A surface that mixes aromatic and aliphatic side chains with hydroxyls, charges and exposed backbone poses a double problem: a binder must cover the greasy parts while replacing the hydrogen bonds that the polar parts lose to water. The target here was a Panacea domain-containing protein from Adlercreutzia, possibly a single domain of it, and the binder was a helical miniprotein of 69 residues.

Target sequence: MANIFDVAEFILNDLDTSSTMKLQKIIFYSHAYHLVHYGSPLVNSRVEAWANGPVFPELFSKHRHSFVVAHGHFAPYAPGEKLTTSEVVSIRRALQAFRSKTGSELSELTHSEVPWVKAREGLSPSARSHNEITNAAIRSFYAVGTGANPLFAAR

Starting binder sequence: MKDEELAEALKRFLKRIGELNEGEDEEFLELLKKNPAAAFDILMRKVKKSEDEDLKEEFKELYEVWWAR

Co-folded model of the target and the binder:
């Protein structure tokens, strides 16, 4: 299990820069991949169902004033620990699937998927919410491996 | 802030920087309703080119309100 700021820095080392929306969604999908394929969380950070898709509030607290972040932005908060093989694989698979997508495209993708939809049940599309998306909900949905998500398409 | 209030604040903001005209206002407002993230990506690119620091701070506050919903 990795620290979320080390994960963010690993992704930014690959992308150089990213919109903060894109970064959040790539970490979310990396986390989902690790849950499905390795049976454990990528990060120990809480996930919430915000209006624009899943968000790690811990990460948000360190980029809330930024539109775009560059490699090094989270270094002051990162332990600098080496990622394990399964953690690296999970991140690289998410990057392979989503590098060419915008944050808004990834946000729209999450809006079509049960973990976010279920956590938002009964809320208007624009309502503020801190409802948790649990690891169990994430694992249950993405383990099926079907639909429009290239990271979890049928093998 | 409600989506309509945020949209009006953004419309006033864009008119202040001279980026909208008749017709484009309506099309941009439709984009903002259908796909707010894409609309904000457009605004972010325009604001980053501005030399007006007060404008950048105002946009940053509006963007954070939208982002954190």
């Amino acid at each position: 299990m990795a620290n979320i700021f080390d994960v963010a820095e690993f992704i930014l080392n690959d992308l150089d820069t990213s919109s903060t929306m894109k970064l959040q969604k790539i970490i979310f999908y990396s986390h989902a991949y690790h849950l499905v394929h390795y049976g454990s969380p990528l990060v120990n950070s809480r996930v919430e169902a915000w209006a624009n898709g899943p968000v790690f509030p811990e990460l948000f607290s360190k980029h809330r004033h930024s539109f775009v972040v560059a490699h090094g932005h989270f270094a002051p908060y990162a332990p600098g620990e080496k990622l394990t093989t399964s953690e690296v694989v999970s991140i690289r698979r998410a990057l392979q699937a989503f590098r060419s997508k915008t944050g808004s495209e990834l946000s729209e993708l999450t809006h079509s998927e049960v973990p976010w939809v279920k956590a938002r049940e009964g809320l208007s599309p624009s309502a503020r919410s801190h409802n948790e998306i649990t690891n169990a909900a994430i694992r249950s949905f993405y383990a099926v491996g079907t639909g429009a998500n290239p990271l979890f398409a049928a093998r | 802030m409600k989506d309509e209030e945020l949209a009006e604040a953004l419309k006033r903001f864009l008119k202040r920087i001279g980026e909208l005209n008749e017709g484009e206002d309506e099309e941009f407002l439709e984009l903002l309703k259908k796909n707010p993230a894409a609309a904000f990506d457009i605004l972010m690119r325009k604001v980053k080119k501005s030399e007006d620091e007060d404008l950048k701070e105002e946009f940053k506050e509006l963007y954070e309100v939208w982002w954190a919903r």

All structures and changes in binding described here were predicted by computation, and none was measured. Each round applied one or more swaps to the incumbent, the best design up to that point.

Round 1 made the swap Y63E in the binder's fourth helix. The starting design could not be placed reliably on the target, so the tyrosine had no assignable contacts. Relative to the incumbent, the variant was predicted to bind worse, and it was dropped. It too lacked a dependable placement, leaving no contacts to explain the cost of trading a ring for a carboxylate.

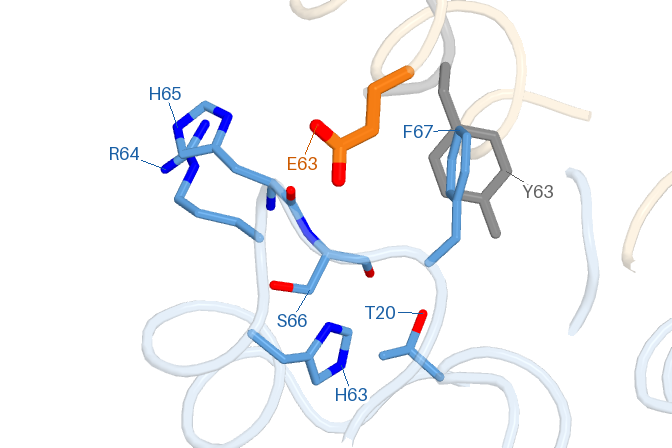
The swap Y63E near target T20, H63, R64, H65, S66 and F67, with the old side chain in gray, the new one in orange and target residues in blue. Dashes in these pictures mark polar contacts in a single prediction; the discussion ignores those that don't recur across predictions.

Round 2 introduced W67F in the same helix, where the tryptophan likewise had no known partners. With this swap, predicted affinity rose sharply, and the variant became the incumbent. The binder now took up a defined position, with its F67 nestled among target T20, M21, Q24, W50, V55, F60 and H63. This largely hydrophobic pocket presumably had room for a phenyl ring but not for the larger indole.

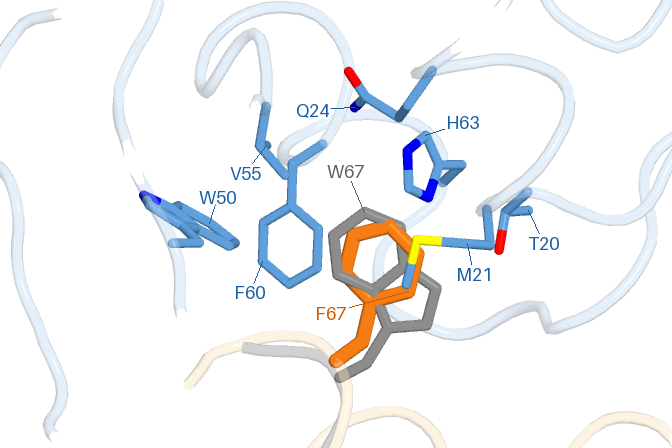
W67F with target T20, M21, Q24, W50, V55, F60 and H63.

Round 3 tested M44I in the third helix, where the methionine lay against target S19, F67 and V68. The swap was predicted to render the binder more potent at binding, and it was kept. The isoleucine touched only target F67, while binder D41 gained contact with target S104. A shorter, β-branched side chain may have let the helix settle more closely, with less flexibility to lose on binding.

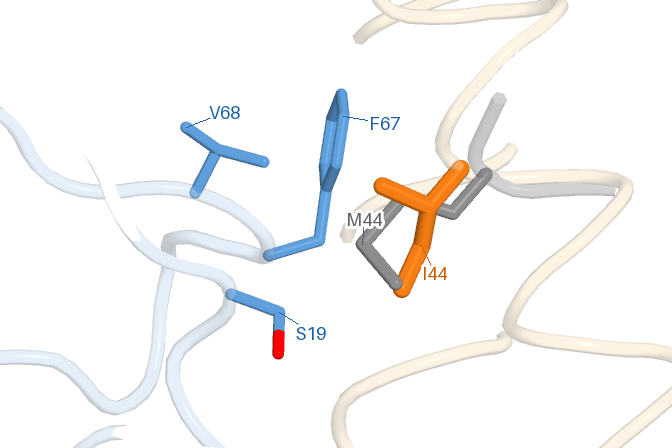
M44I with target S19, F67 and V68.

Round 4 combined D3L, A37M, F59Y and R69Y. Binder D3 had hydrogen-bonded to target S126, A37 had rested on target S104, and F59 on target F67. The binder's terminal R69 had touched target S126 and formed a backbone-to-backbone hydrogen bond with target A51. Under these swaps, computed binding was far worse, and they were discarded. The binder no longer docked convincingly. A lost polar bond or crowding at a formerly small position could have contributed, but no swap could be singled out.

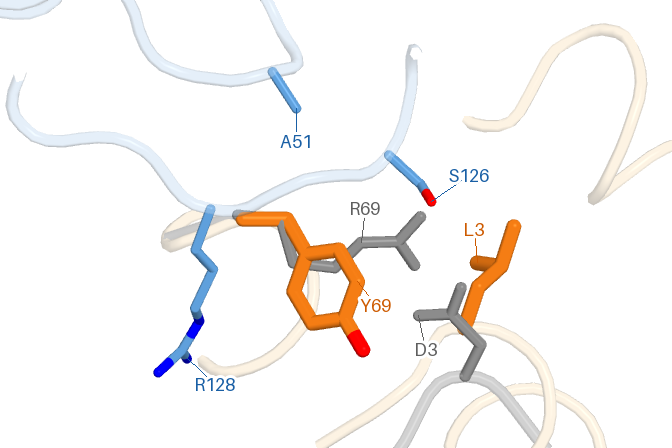
R69Y and D3L with target A51, S126 and R128.

Round 5 brought together N35R, D41M, E64F and W66Y. Binder N35 had hydrogen-bonded to target E108, and D41 to target T102 and S104. Binder E64 had formed a salt bridge with target R64 and a hydrogen bond with target H65, while W66 had lain against target M21 and N52, bonding to the latter through its backbone. This variant was expected to bind far worse than the incumbent, which stayed. No trustworthy complex emerged. Replacing two bonded carboxylates with nonpolar groups was a plausible cause, although the other swaps could have shared the blame.

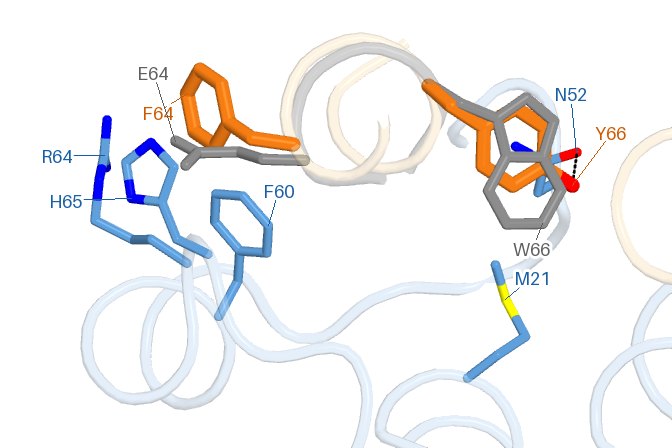
E64F and W66Y with target M21, N52, F60, R64 and H65.

Round 6 made D41Q alone, in the third helix. The aspartate had hydrogen-bonded to target T102 and to both the side chain and backbone of target S104. Modelled affinity fell steeply when the binder carried the swap, and it was rejected. The glutamine touched target T102 but kept none of those bonds. These target residues lie at the start of a helix, where free backbone NH groups favor an anion, so the lost charge was a likely cause.

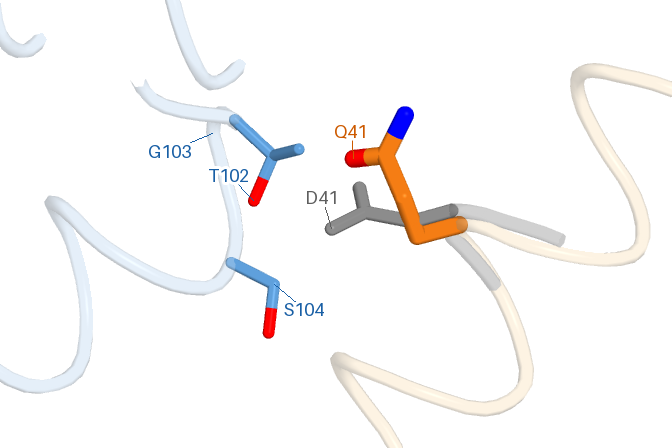
D41Q with target T102, G103 and S104.

Round 7 combined E27K, A38K, K60A and Y63F. Binder E27 had no lasting contact, and A38 only grazed target S104. Binder K60 had lain against target H65 and F67, while Y63 had touched target F67 and hydrogen-bonded to target T20 and the backbone of M21. The set was predicted to make the binder more potent at binding, and all four swaps entered the incumbent. The new lysines engaged the target no more than their predecessors. Binder A60 and F63 both contacted target F67, now joined by binder K56. A snugger fit around that ring may have outweighed the tyrosine's lost hydrogen bonds, though the gain could not be assigned to one swap.

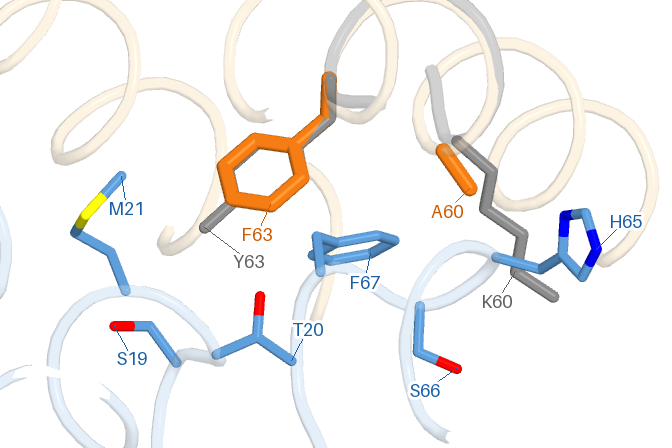
Y63F and K60A with target S19, T20, M21, H65, S66 and F67.

Round 8 applied V47T, F59Y, A60S and F63M, all at binder positions that had touched target F67. Under this set, predicted binding was much worse, and the incumbent was retained. The binder could no longer be positioned with confidence. Adding three hydroxyls and removing a ring probably made the cluster a poorer host for the target's phenylalanine, but the individual effects were unresolved.

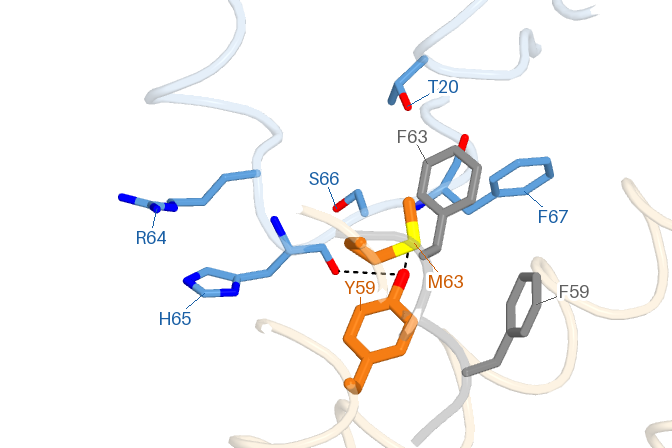
F63M and F59Y with target T20, R64, H65, S66 and F67.

Round 9 combined I44W, F59M, E64Y and A68Y. Binder I44 and F59 had flanked target F67, and E64 had bonded to target R64 and H65. Binder A68 had touched target F60 and made a backbone hydrogen bond to target R128. Relative to the incumbent, the variant was predicted to bind far worse, and it was set aside. Its placement was again uncertain. Three new bulky aromatics may have overfilled the interface, although none was tested alone.

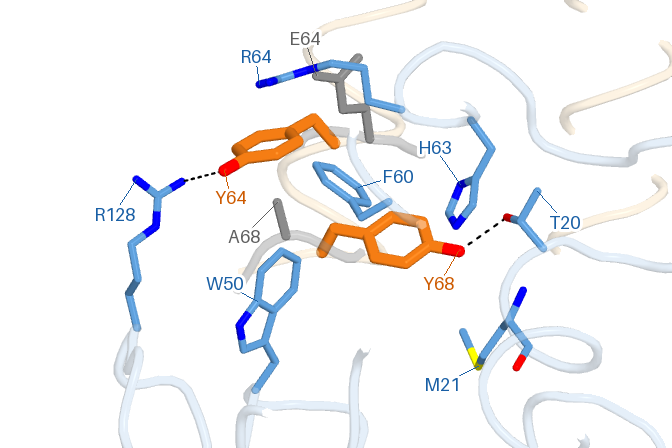
A68Y and E64Y with target T20, M21, W50, F60, H63, R64 and R128.

Round 10 repeated D41Q on the updated incumbent, whose aspartate still bonded to target T102 and S104. With the swap in place, expected affinity dropped sharply, and it was not adopted. The glutamine now lay against target F67 in an altered pose. Binder A60 gained target H65, binder F63 gained target S66, and binder K56 lost target F67. The neutral amide apparently could not hold the third helix at its polar anchor.

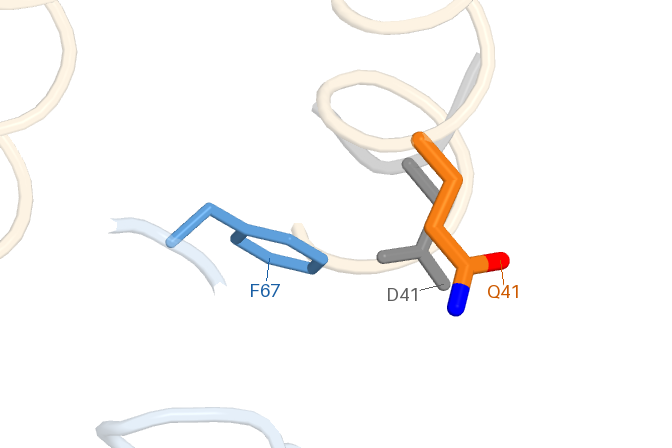
D41Q with target F67, the old binder being laid onto the new pose.

Round 11 tested E61K, at a fourth-helix position with no persistent target contact. The swap left the binder about equally potent in predicted binding, so the incumbent stood. The lysine found no partner either, which probably explained why reversing the charge mattered so little.

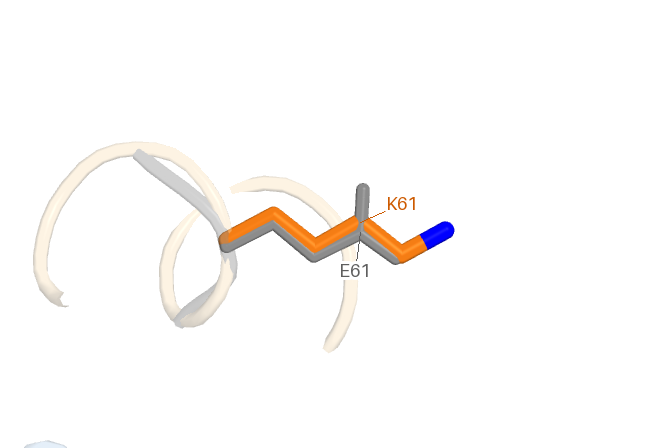
E61K, with no target residue close enough to be drawn.

Round 12 made D25N in the second helix, where the aspartate was also clear of the target. Under this swap, computed binding was essentially unaffected, and the incumbent remained. The asparagine stayed out of the interface, and although binder A68 lost its contact with target F60, that carried no evident cost.

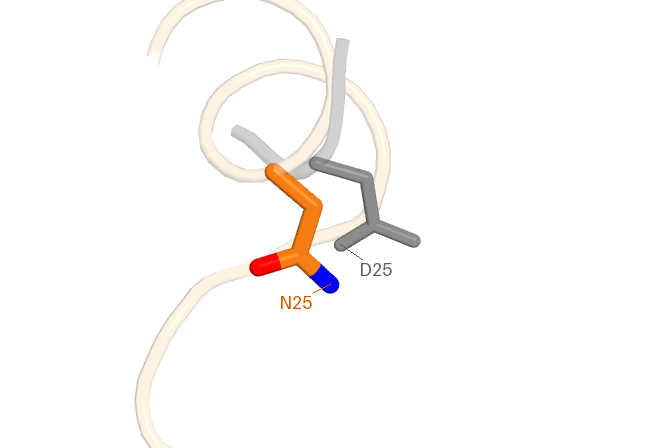
D25N, with no target residue near enough to be drawn.

Round 13 introduced D41E, replacing the aspartate bonded to target T102 and S104. The variant was expected to bind about as well as the incumbent and did not displace it. The glutamate touched both residues and hydrogen-bonded to the backbone of target G103 and S104. Binder E57 and A60 also reached target H65, the former with a hydrogen bond. Glutamate and glutamine are nearly the same size, so their contrast pointed to charge, more than length, as the requirement here.

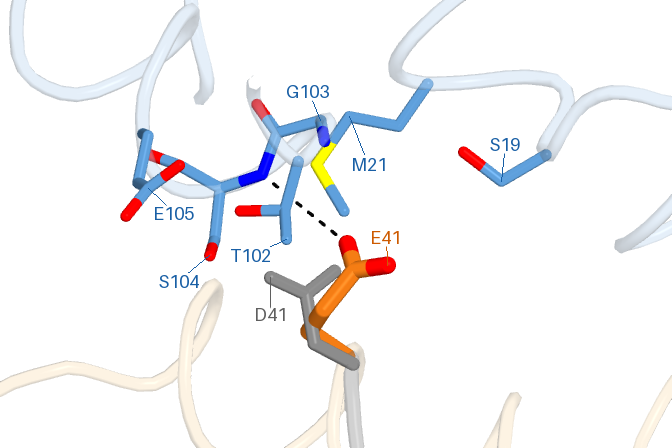
D41E with target S19, M21, T102, G103, S104 and E105.

Round 14 made F67S in the binder, removing the ring seated among target T20, M21, W50, V55, F60 and H63. Predicted affinity held roughly steady, and the incumbent was kept. The serine merely brushed target W50, N52 and F60. Binder E64 gained packing against target H65, while binder K56 lost target F67 and binder W66 lost its backbone bond to target N52. The contacts did not explain this tolerance. It suggested that the gain in round 2 owed more to removing tryptophan than to filling the pocket, though the surrounding sequence had since changed.

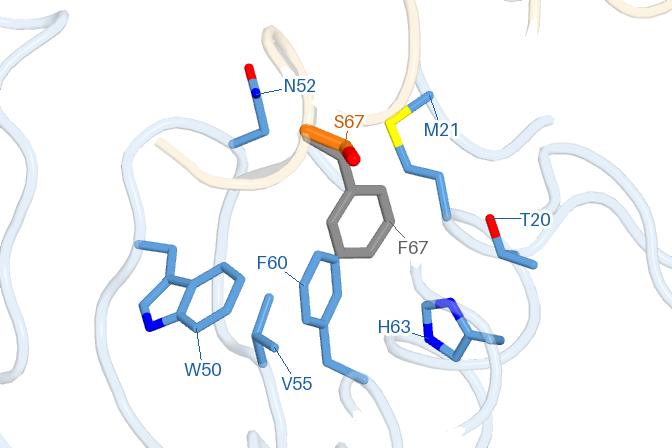
F67S with target T20, M21, W50, N52, V55, F60 and H63.

Round 15 tested A60M in the fourth helix, where the alanine sat against target F67. As modelled, the swap rendered the binder less potent at binding, and it was discarded. The methionine reached target H65 as well as F67. Binder F63 gained target S66, and binder E64 gained target F60 and a bond to the backbone of target H65. The added contacts did not account for the decline, but a long side chain may have strained a close approach to the target loop.

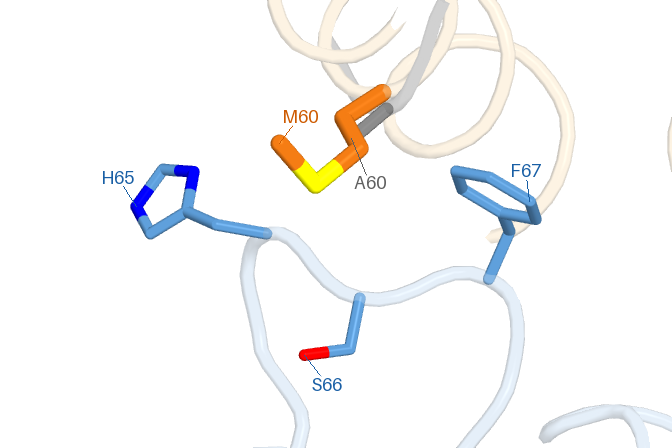
A60M with target H65, S66 and F67.

Round 16 made A68G near the binder's C-terminus, where the alanine had touched target F60 and bonded through its backbone to target R128. Under this swap, modelled binding was largely unchanged, and the incumbent stayed. The glycine made only glancing contact with target W50, F60 and R128, and binder F67 shifted toward target Q24 and away from T20 and H63. The methyl group apparently contributed little.

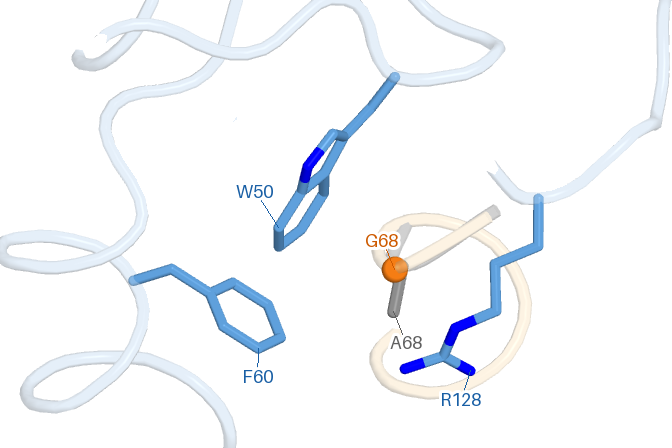
A68G with target W50, F60 and R128.

Round 17 tested E64H, replacing the binder glutamate that paired with target R64 and hydrogen-bonded to target H65. Relative to the incumbent, the variant was predicted to bind about the same, and it was not carried forward. The histidine lay against target F60 and R64 and bonded to the backbone of the latter. These interactions may have offset the lost salt bridge.

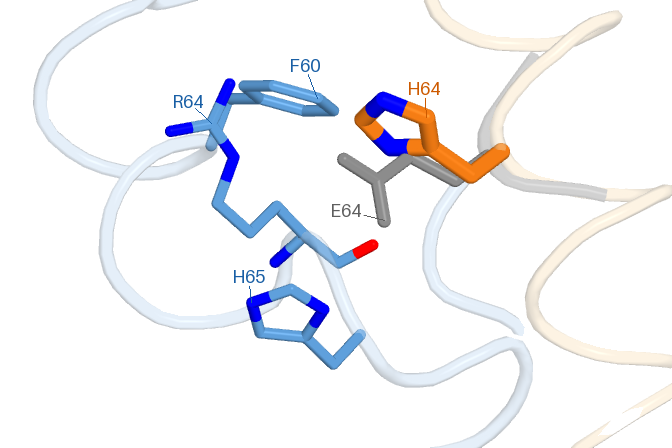
E64H with target F60, R64 and H65.

Round 18 made I44T, at a third-helix position touching target F67. With threonine there, expected affinity stayed about level, and the incumbent was retained. The contact with target F67 persisted. Both residues are β-branched, so compact shape seemed to matter more here than hydrophobicity.

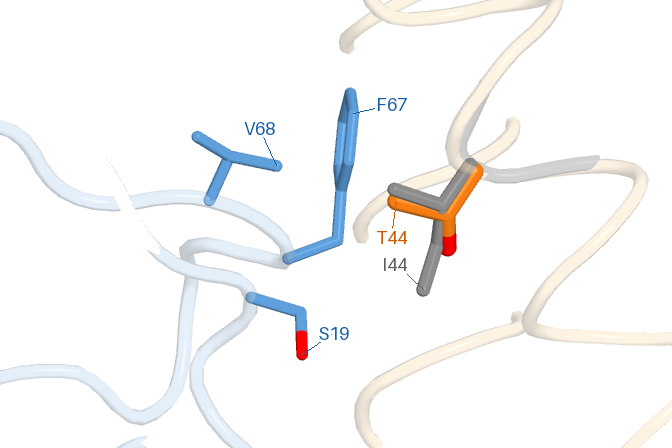
I44T with target S19, F67 and V68.

The best design overall was the one from round 7, carrying E27K, A38K, M44I, K60A, Y63F and W67F. It had a confidently modelled interface and was predicted to bind far better than the start.

Final binder sequence: MKDEELAEALKRFLKRIGELNEGEDEKFLELLKKNPAKAFDILIRKVKKSEDEDLKEEFAELFEVWFAR

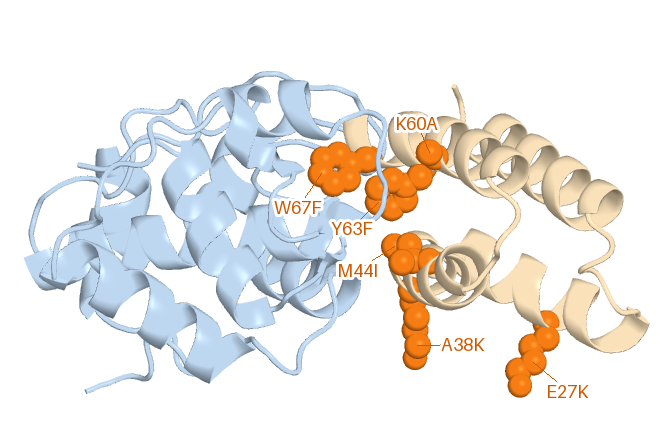
The whole final complex, with the target in pale blue, the binder in pale orange and side chains that differ from the start as orange spheres.

Taken together, the predictions favored a close, mostly nonpolar cradle for target F67, formed by binder I44, V47, K56, F59, A60 and F63. They preferred a compact β-branched residue at binder position 44 and alanine over methionine at 60. Every set that replaced binder F59 fared poorly, although that position was never tested alone. They also favored a carboxylate at binder position 41, either aspartate or glutamate, facing the target helix that begins just after T102.

At binder position 67, facing the pocket around target M21, W50 and F60, the models accepted phenylalanine or even serine. Position 64 tolerated glutamate or histidine beside target R64, and position 68 alanine or glycine, while binder N35, W66 and R69 supplied further hydrogen bonds whose separate value was untested. The predictions argued against tryptophan at 67 and a neutral amide at 41 and, less certainly because those swaps came in groups, against adding hydroxyls or large rings around target F67.